The target is an acetyltransferase, or possibly one domain of it, and the binder is a nanobody of 120 residues.

Target sequence: MTRPTREELLSYFKKYGVERVNSITGEESAIHYFRTKAFYYREENKKLSENIDKLEKRNKELENMWRTLKNELFGRYEFYRFRLSELQIESRANKEVAIYRRAEINLSVILCRMDKLDGTNEFYEFLDQMEDNDNE

Starting nanobody: QGQLVESGGGLVQPGGSLRLSCADAGSTFPFYPLGWYRQAPGKERELVARISLILRTNYADFVKGRFTISRDNAKSTLYLQMNSLKPEDTAMYYCAKESYLRSRGEVFYWGQGTRVTVSA

Backbone model:
């Protein structure tokens, strides 16, 4: 490790002020102090960077799991809506209709809650998209 | 999630027919919109056909009634029947599990692809 340049020492003084300078009584003491601090912060930054990478990976995994689950629930909702329309065309008023209607309602509650939790309007978009498909 | 595996590609003469299959080992196959896409050399991947859980279908304009998409949820298999094949249909064909929301334009899972070559 070479000695710091005059410019490097001036940059330190600008950043940390005169009080830190006054505690350094010699050129070798100043070099040791700066070297120790640089090493400490470099190791700390390395650890923080590793933790950030790990958290970013986990966050992406959780986002994908959430989006996958939500998409599958949209599919289940459409299936129950389709089954209900089939049964109504057949003019059936039976237990099967009640089961599918209950499932549709429960999914609606869940999907509305998921929109609140993730801050989106995706269930509204999905319902609007379903009505557009029905009119084609 | 399971892996999507296409099959049924090959070399065929113009005017010929091929039936593509896409098998999914995953447990969620019935709950996804599914699609077939293709990518010719030097071109971007493009939609060929899409089918919903309730069997509603959409076809790209270039299909013009020549292809039929279908799905068998009990067998976790997606199909594309291609008739009246033309040289411009030469491409890699991919199956996909898609997002329900069109505004996202998102494919959750892609297959590895199967090659279709149409030449004299």
């Amino acid at each position: 490790m070479t000695r710091p340049t005059r410019e490097e020492l001036l940059s330190y003084f600008k950043k940390y002020g005169v009080e830190r300078v006054n505690s350094i009584t010699g050129e070798e003491s100043a070099i040791h102090y700066f070297r120790t601090k640089a090493f400490y912060y470099r190791e700390e930054n390395k650890k923080l960077s590793e933790n950030i990478d790990k958290l970013e990976k986990r966050n992406k995994e959780l986002e994908n799991m959430w989006r996958t689950l939500k998409n599958e629930l949209f599919g289940r909702y459409e299936f129950y809506r389709f089954r209900l329309s089939e049964l109504q065309i057949e003019s059936r008023a039976n237990k099967e209709v009640a089961i599918y209607r209950r499932a549709e309602i429960n999914l609606s509650v869940i999907l509305c809650r998921m929109d609140k939790l993730d801050g989106t309007n995706e269930f509204y978009e999905f319902l609007d998209q379903m009505e557009d498909n029905d009119n084609e | 999630q399971g892996q999507l595996v296409e099959s049924g590609g090959g070399l065929v003469q113009p005017g010929g027919s091929l039936r593509l299959s896409c098998a999914d080992a995953g447990s969620t196959f019935p709950f996804y919109p599914l699609g077939w896409y293709r990518q010719a050399p030097g071109k971007e991947r493009e939609l060929v056909a899409r089918i919903s859980l309730i069997l509603r279908t959409n076809y790209a304009d270039f299909v013009k009634g020549r292809f039929t998409i279908s799905r068998d949820n009990a067998k976790s298999t997606l199909y594309l029947q291609m008739n009246s094949l033309k040289p411009e249909d030469t491409a890699m064909y991919y199956c996909a599990k898609e997002s329900y929301l069109r505004s996202r334009g998102e494919v959750f899972y892609w297959g590895q692809g199967t090659r279709v070559t149409v030449s004299a």

The site is almost entirely helical. One stretch of the target, from Arg67 to Phe82, mixes charged residues with Phe74, Gly75 and Phe79. Another, from Glu122 to Asp134, sets Phe126 among acids and amides. The nanobody's three binding loops all take part: CDR1 meets the first stretch, while CDR2 and CDR3 reach both. Numbering runs sequentially along each chain and follows no antibody scheme.

All structures here are computer models, and all binding effects are predicted from them rather than measured. Each round mutates the best design so far, called the parent, and only an improvement replaces it.

Round 1 changes Arg104 to Ser and Phe108 to Leu in CDR3. The arginine forms a salt bridge with the target's Glu122, and the phenylalanine rests on target Arg67 and Asn71. The variant is predicted to bind less tightly than the parent. Its placement on the target is too uncertain to read contacts from, and this round cannot separate the two mutations.

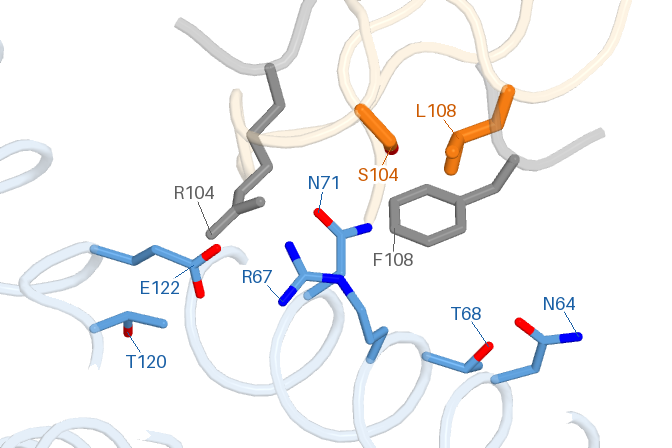
Arg104 to Ser and Phe108 to Leu near target Arg67, Asn71 and Glu122, with old side chains gray, new ones orange and target residues blue. Here and below, any dashes link polar atoms that lie close in one sampled model; a bond that most other predictions lack is treated as absent in the text.

Round 2 changes Ser99 to Gln and Arg102 to Gln. The serine grazes target Asn71, while the arginine lies against target Gln129, hydrogen-bonds to it through the backbone, and also bonds to Asn133. The modeled complex suggests that binding is essentially unchanged. Gln99 only brushes the target, and Gln102 keeps both Gln129 contacts but loses the bond to Asn133, which therefore seems to add little.

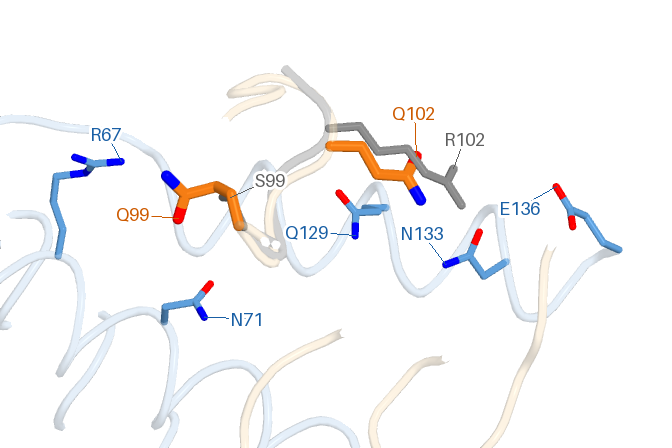
Ser99 to Gln and Arg102 to Gln, with target Arg67, Asn71, Gln129 and Asn133.

Round 3 changes Arg56 to Gln in CDR2 and Arg104 to His in CDR3. These arginines pair with the target's Asp134 and Glu122, respectively, and Arg56 also touches target Asn133 and bonds to its backbone. The predicted affinity trails the parent's. No reliable arrangement emerges, so although removing two positive charges from beside an acidic stretch is a plausible cause, it remains a guess.

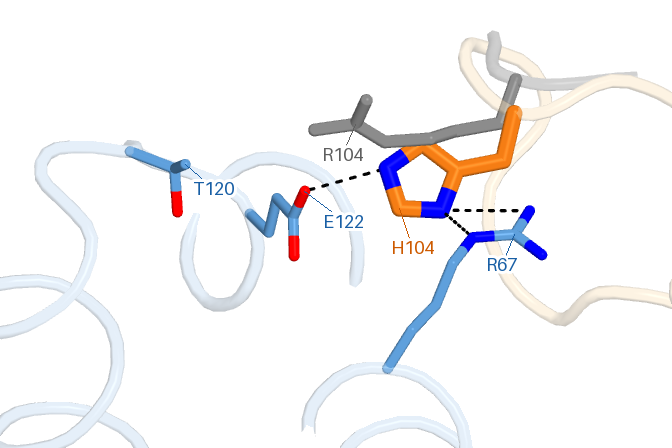
Arg104 to His, with target Arg67, Thr120 and Glu122.

Round 4 changes Leu53 to Val, shortening a CDR2 side chain that sits on target Gly75. Against the parent, predicted binding is a tie. The valine leans on target Glu78 instead, the binder's Tyr32 loses its hydrogen bond to target Glu72, and binder Arg104 comes near the like charge of target Arg67. These shifts apparently sum to little, and the starting design remains the parent.

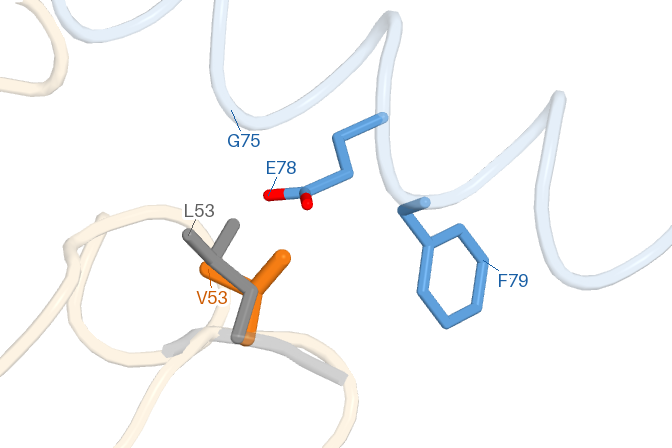
Leu53 to Val, with target Gly75, Glu78 and Phe79.

Round 5 combines Leu53 to Val with Ile54 to Pro. The leucine contacts target Gly75, and the isoleucine lies against Glu78 and Phe82. Predicted affinity improves, and this variant becomes the parent. Val53 now meets target Glu78 and Phe79, and Pro54 keeps the isoleucine's partners. In CDR1, Phe31 gains target Gly75 and Phe79 as Tyr32 lets go of target Glu72. Since valine alone makes no difference, the gain needs the proline, by itself or with the valine. Proline restricts the backbone and may settle the loops against this hydrophobic face.

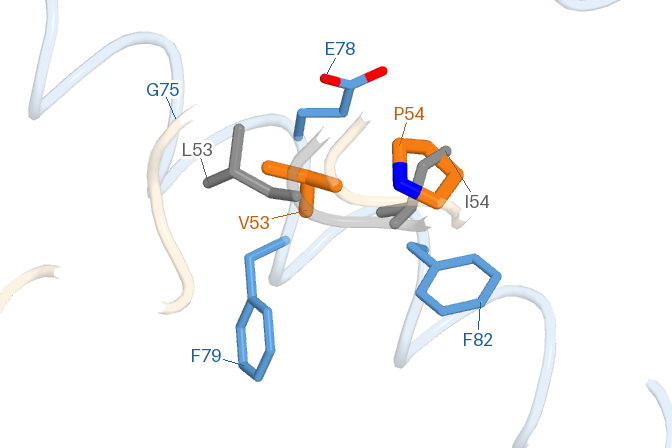
Leu53 to Val and Ile54 to Pro, with target Gly75, Glu78, Phe79 and Phe82.

Round 6 changes Arg56 to Gly. In the new parent, this arginine makes salt bridges with the target's Glu78 and Asp134 and rests on Asn133. The upshot is weaker predicted binding. Glycine holds no steady contact with the target. The cost probably comes from losing a grip on this end of the site, perhaps compounded by a more flexible loop.

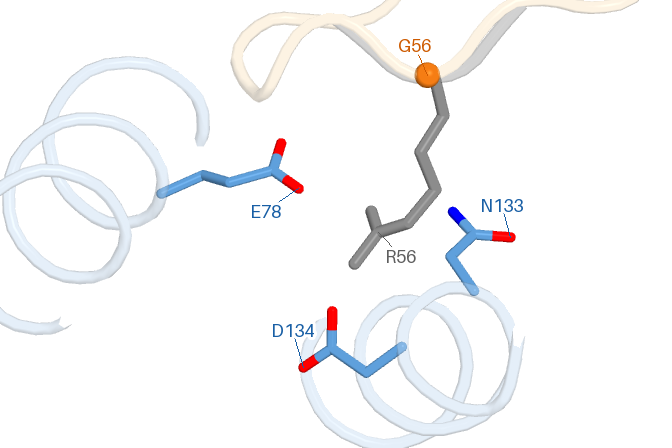
Arg56 to Gly, with target Glu78, Asn133 and Asp134.

Round 7 changes Phe31 to Val in CDR1 and Glu98 to Gln in CDR3. The ring covers target Gly75, Arg76 and Phe79, and the glutamate's backbone bonds to target Asn71. The complex is predicted to be far weaker than the parent's, and its geometry cannot be trusted. A helical glycine leaves a shallow hollow that a ring can cover and valine may not reach, but the mutation at 98 could also be responsible.

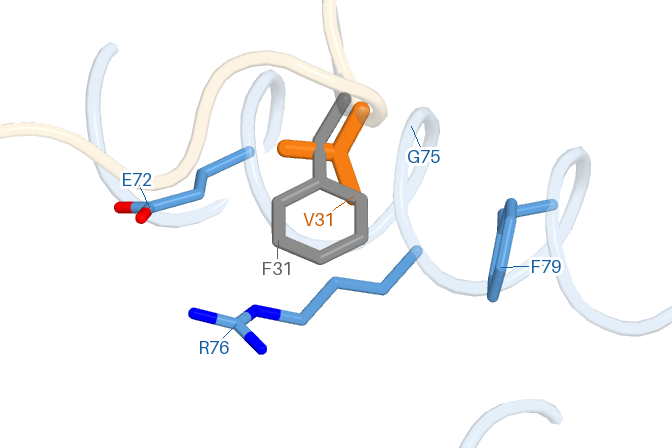
Phe31 to Val, with target Glu72, Gly75, Arg76 and Phe79.

Round 8 changes Arg102 to Ser and Phe108 to Ala. The arginine engages target Gln129 and Asn133, and the phenylalanine lies across Arg67, Thr68 and Asn71. The model suggests that binding stays about the same. Neither small residue holds on to the target, and some other contacts lapse. However, the binder's Leu55, Ser99 and Leu101 pick up target Phe82, Asn71 and Arg67, respectively, which may compensate. The parent stays.

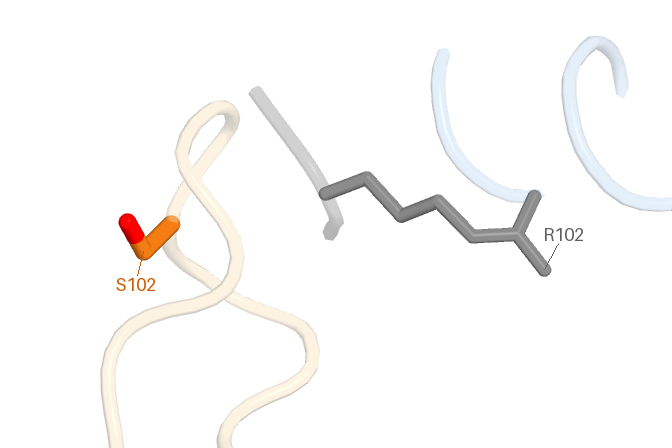
Arg102 to Ser, with the old binder laid onto the new pose and no target residue close enough to draw.

Round 9 changes Tyr100 to Val in CDR3. The tyrosine touches target Phe74, Gly75, Glu78 and Phe126 and hydrogen-bonds to Glu78, while its backbone bonds to Asn71 and Gln129. The predicted affinity exceeds the parent's, so Val100 is carried forward with Val53 and Pro54. Valine keeps both backbone bonds and both phenylalanine contacts, and binder Leu55 gains target Phe82. A compact hydrophobic residue seems to supply what matters here, and shedding the ring may let the nanobody seat better, even at the price of a hydrogen bond.

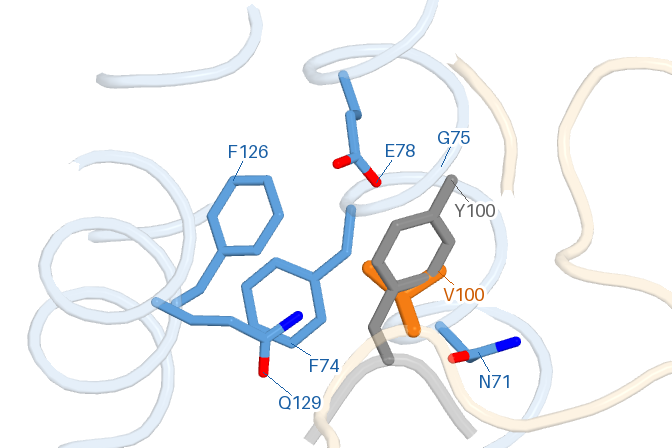
Tyr100 to Val, with target Asn71, Phe74, Glu78, Phe126 and Gln129.

Round 10 changes Pro54 to Tyr and Arg56 to Tyr. The proline sits against target Glu78 and Phe82, and the arginine, now without its salt bridges, touches Asn133 and bonds to its backbone. In predicted binding, neither variant nor parent has the advantage. Tyr56 only skims target Glu136, but Tyr54 keeps the proline's partners and hydrogen-bonds to Asn133, while binder Tyr109 reaches target Thr68. One CDR2 position may be taking over the other's hold on Asn133.

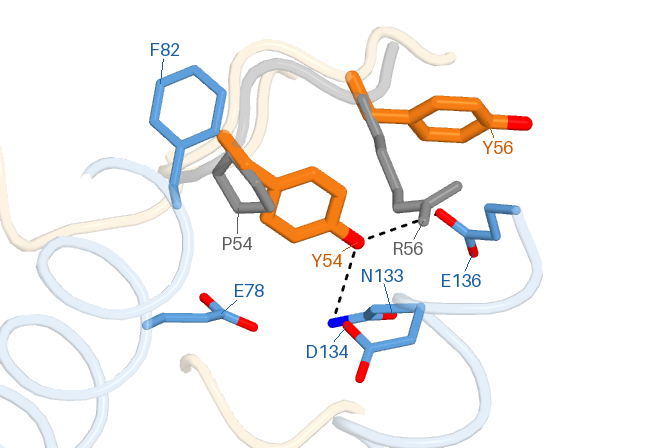
Pro54 to Tyr and Arg56 to Tyr, with target Glu78, Phe82, Asn133 and Glu136.

Round 11 changes Leu55 to Ile, reshaping a side chain that rests on target Phe82. Predicted affinity is retained, with no clear gain. Isoleucine makes no lasting contact with the target, which suggests that the leucine's touch on Phe82 is a minor contribution.

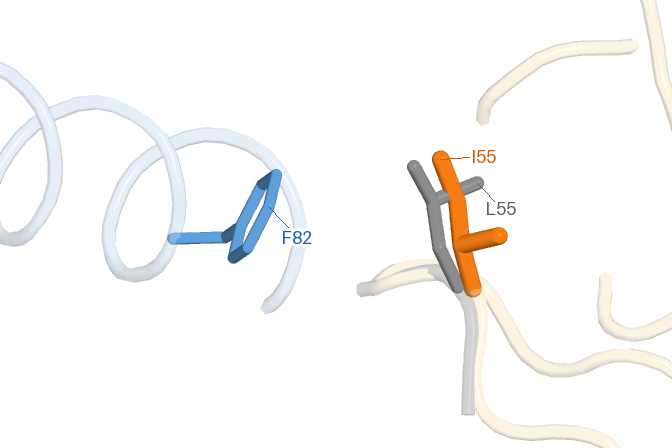
Leu55 to Ile, with target Phe82.

Round 12 changes Arg104 to Ser on its own. The arginine lies against target Glu122 and forms a salt bridge with it. This variant is expected to bind about as well as the parent. Serine loses touch with the target, while binder Tyr109 gains target Thr68. The salt bridge looks dispensable, as exposed ones often are because water competes for both charges. The loss in round 1 may therefore reflect Leu108 or the combination, though the parent there is different.

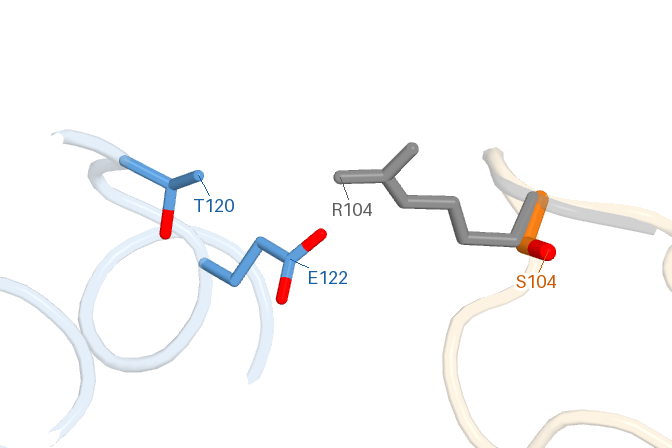
Arg104 to Ser, with target Thr120 and Glu122.

Round 13 changes Phe31 to His, at the position covering target Gly75, Arg76 and Phe79. The complex is predicted to be about as tight as the parent's. Histidine keeps the same partners, so a smaller, more polar ring appears sufficient.

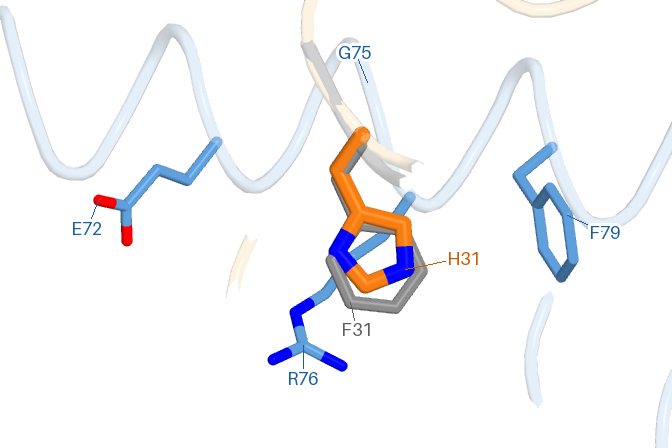
Phe31 to His, with target Gly75, Arg76 and Phe79.

Round 14 changes Leu101 to Asn. This CDR3 leucine spans both stretches of the target, touching Phe74, Glu122, Glu125 and Phe126. The modeled complex suggests that the mutation loosens binding. Asparagine keeps only Phe74. Although binder Val100 gains target Gly75, the binder's Glu98 and Ser103 lose their hydrogen bonds to target Asn71 and Glu125. A polar amide probably suits the paired phenylalanines poorly, and the surrounding loop may slip as a result.

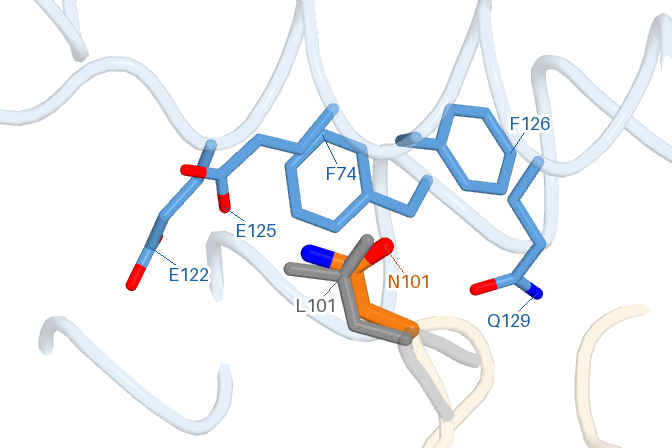
Leu101 to Asn, with target Phe74, Glu122, Glu125 and Phe126.

Round 15 changes Phe31 to Tyr, adding a hydroxyl to the ring over target Gly75, Arg76 and Phe79. The computed affinity roughly equals the parent's. Tyrosine keeps those contacts and adds a hydrogen bond to Arg76, which may do little more than replace bonds to water.

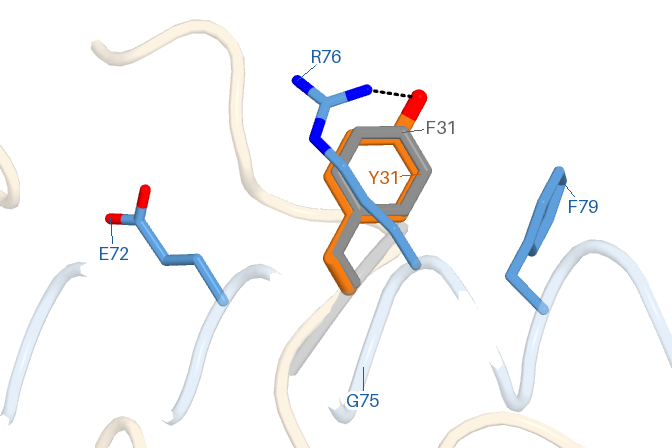
Phe31 to Tyr, with target Gly75, Arg76 and Phe79.

The best design overall is the round 9 variant, carrying Leu53 to Val, Ile54 to Pro and Tyr100 to Val. It is predicted to bind far better than the start, with moderate confidence in the modeled interface.

Final nanobody: QGQLVESGGGLVQPGGSLRLSCADAGSTFPFYPLGWYRQAPGKERELVARISVPLRTNYADFVKGRFTISRDNAKSTLYLQMNSLKPEDTAMYYCAKESVLRSRGEVFYWGQGTRVTVSA

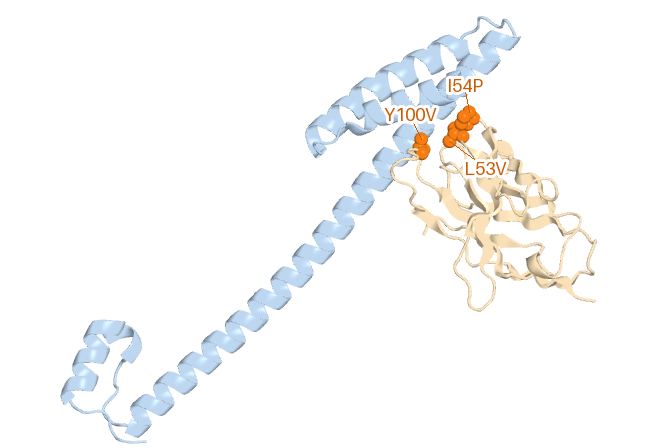
The whole final complex, with the target pale blue, the binder pale orange, and the binder's Val53, Pro54 and Val100 as orange spheres.

The predictions favor a binder that fits the target's exposed phenylalanines closely. Against target Phe74 and Phe126, they favor a compact hydrophobic residue at binder position 100 and leucine at 101, with CDR3 backbone hydrogen bonds to target Asn71 and Gln129. Over target Gly75, Arg76 and Phe79, they favor a flat ring at binder position 31, where Phe, His and Tyr serve about equally. Along target Glu78, Phe79 and Phe82, they favor the binder's Val53 and Pro54 together, plus a CDR2 side chain long enough to hydrogen-bond with target Asn133. Arg56 provides this, as does Tyr54 when paired with Tyr56.

Binder positions 55, 99, 102 and 104 appear more forgiving, while the evidence at 108 is mixed. The changes to avoid are a polar residue such as Asn at 101, glycine at 56, and the pairs Ser104 with Leu108, Gln56 with His104 and, above all, Val31 with Gln98.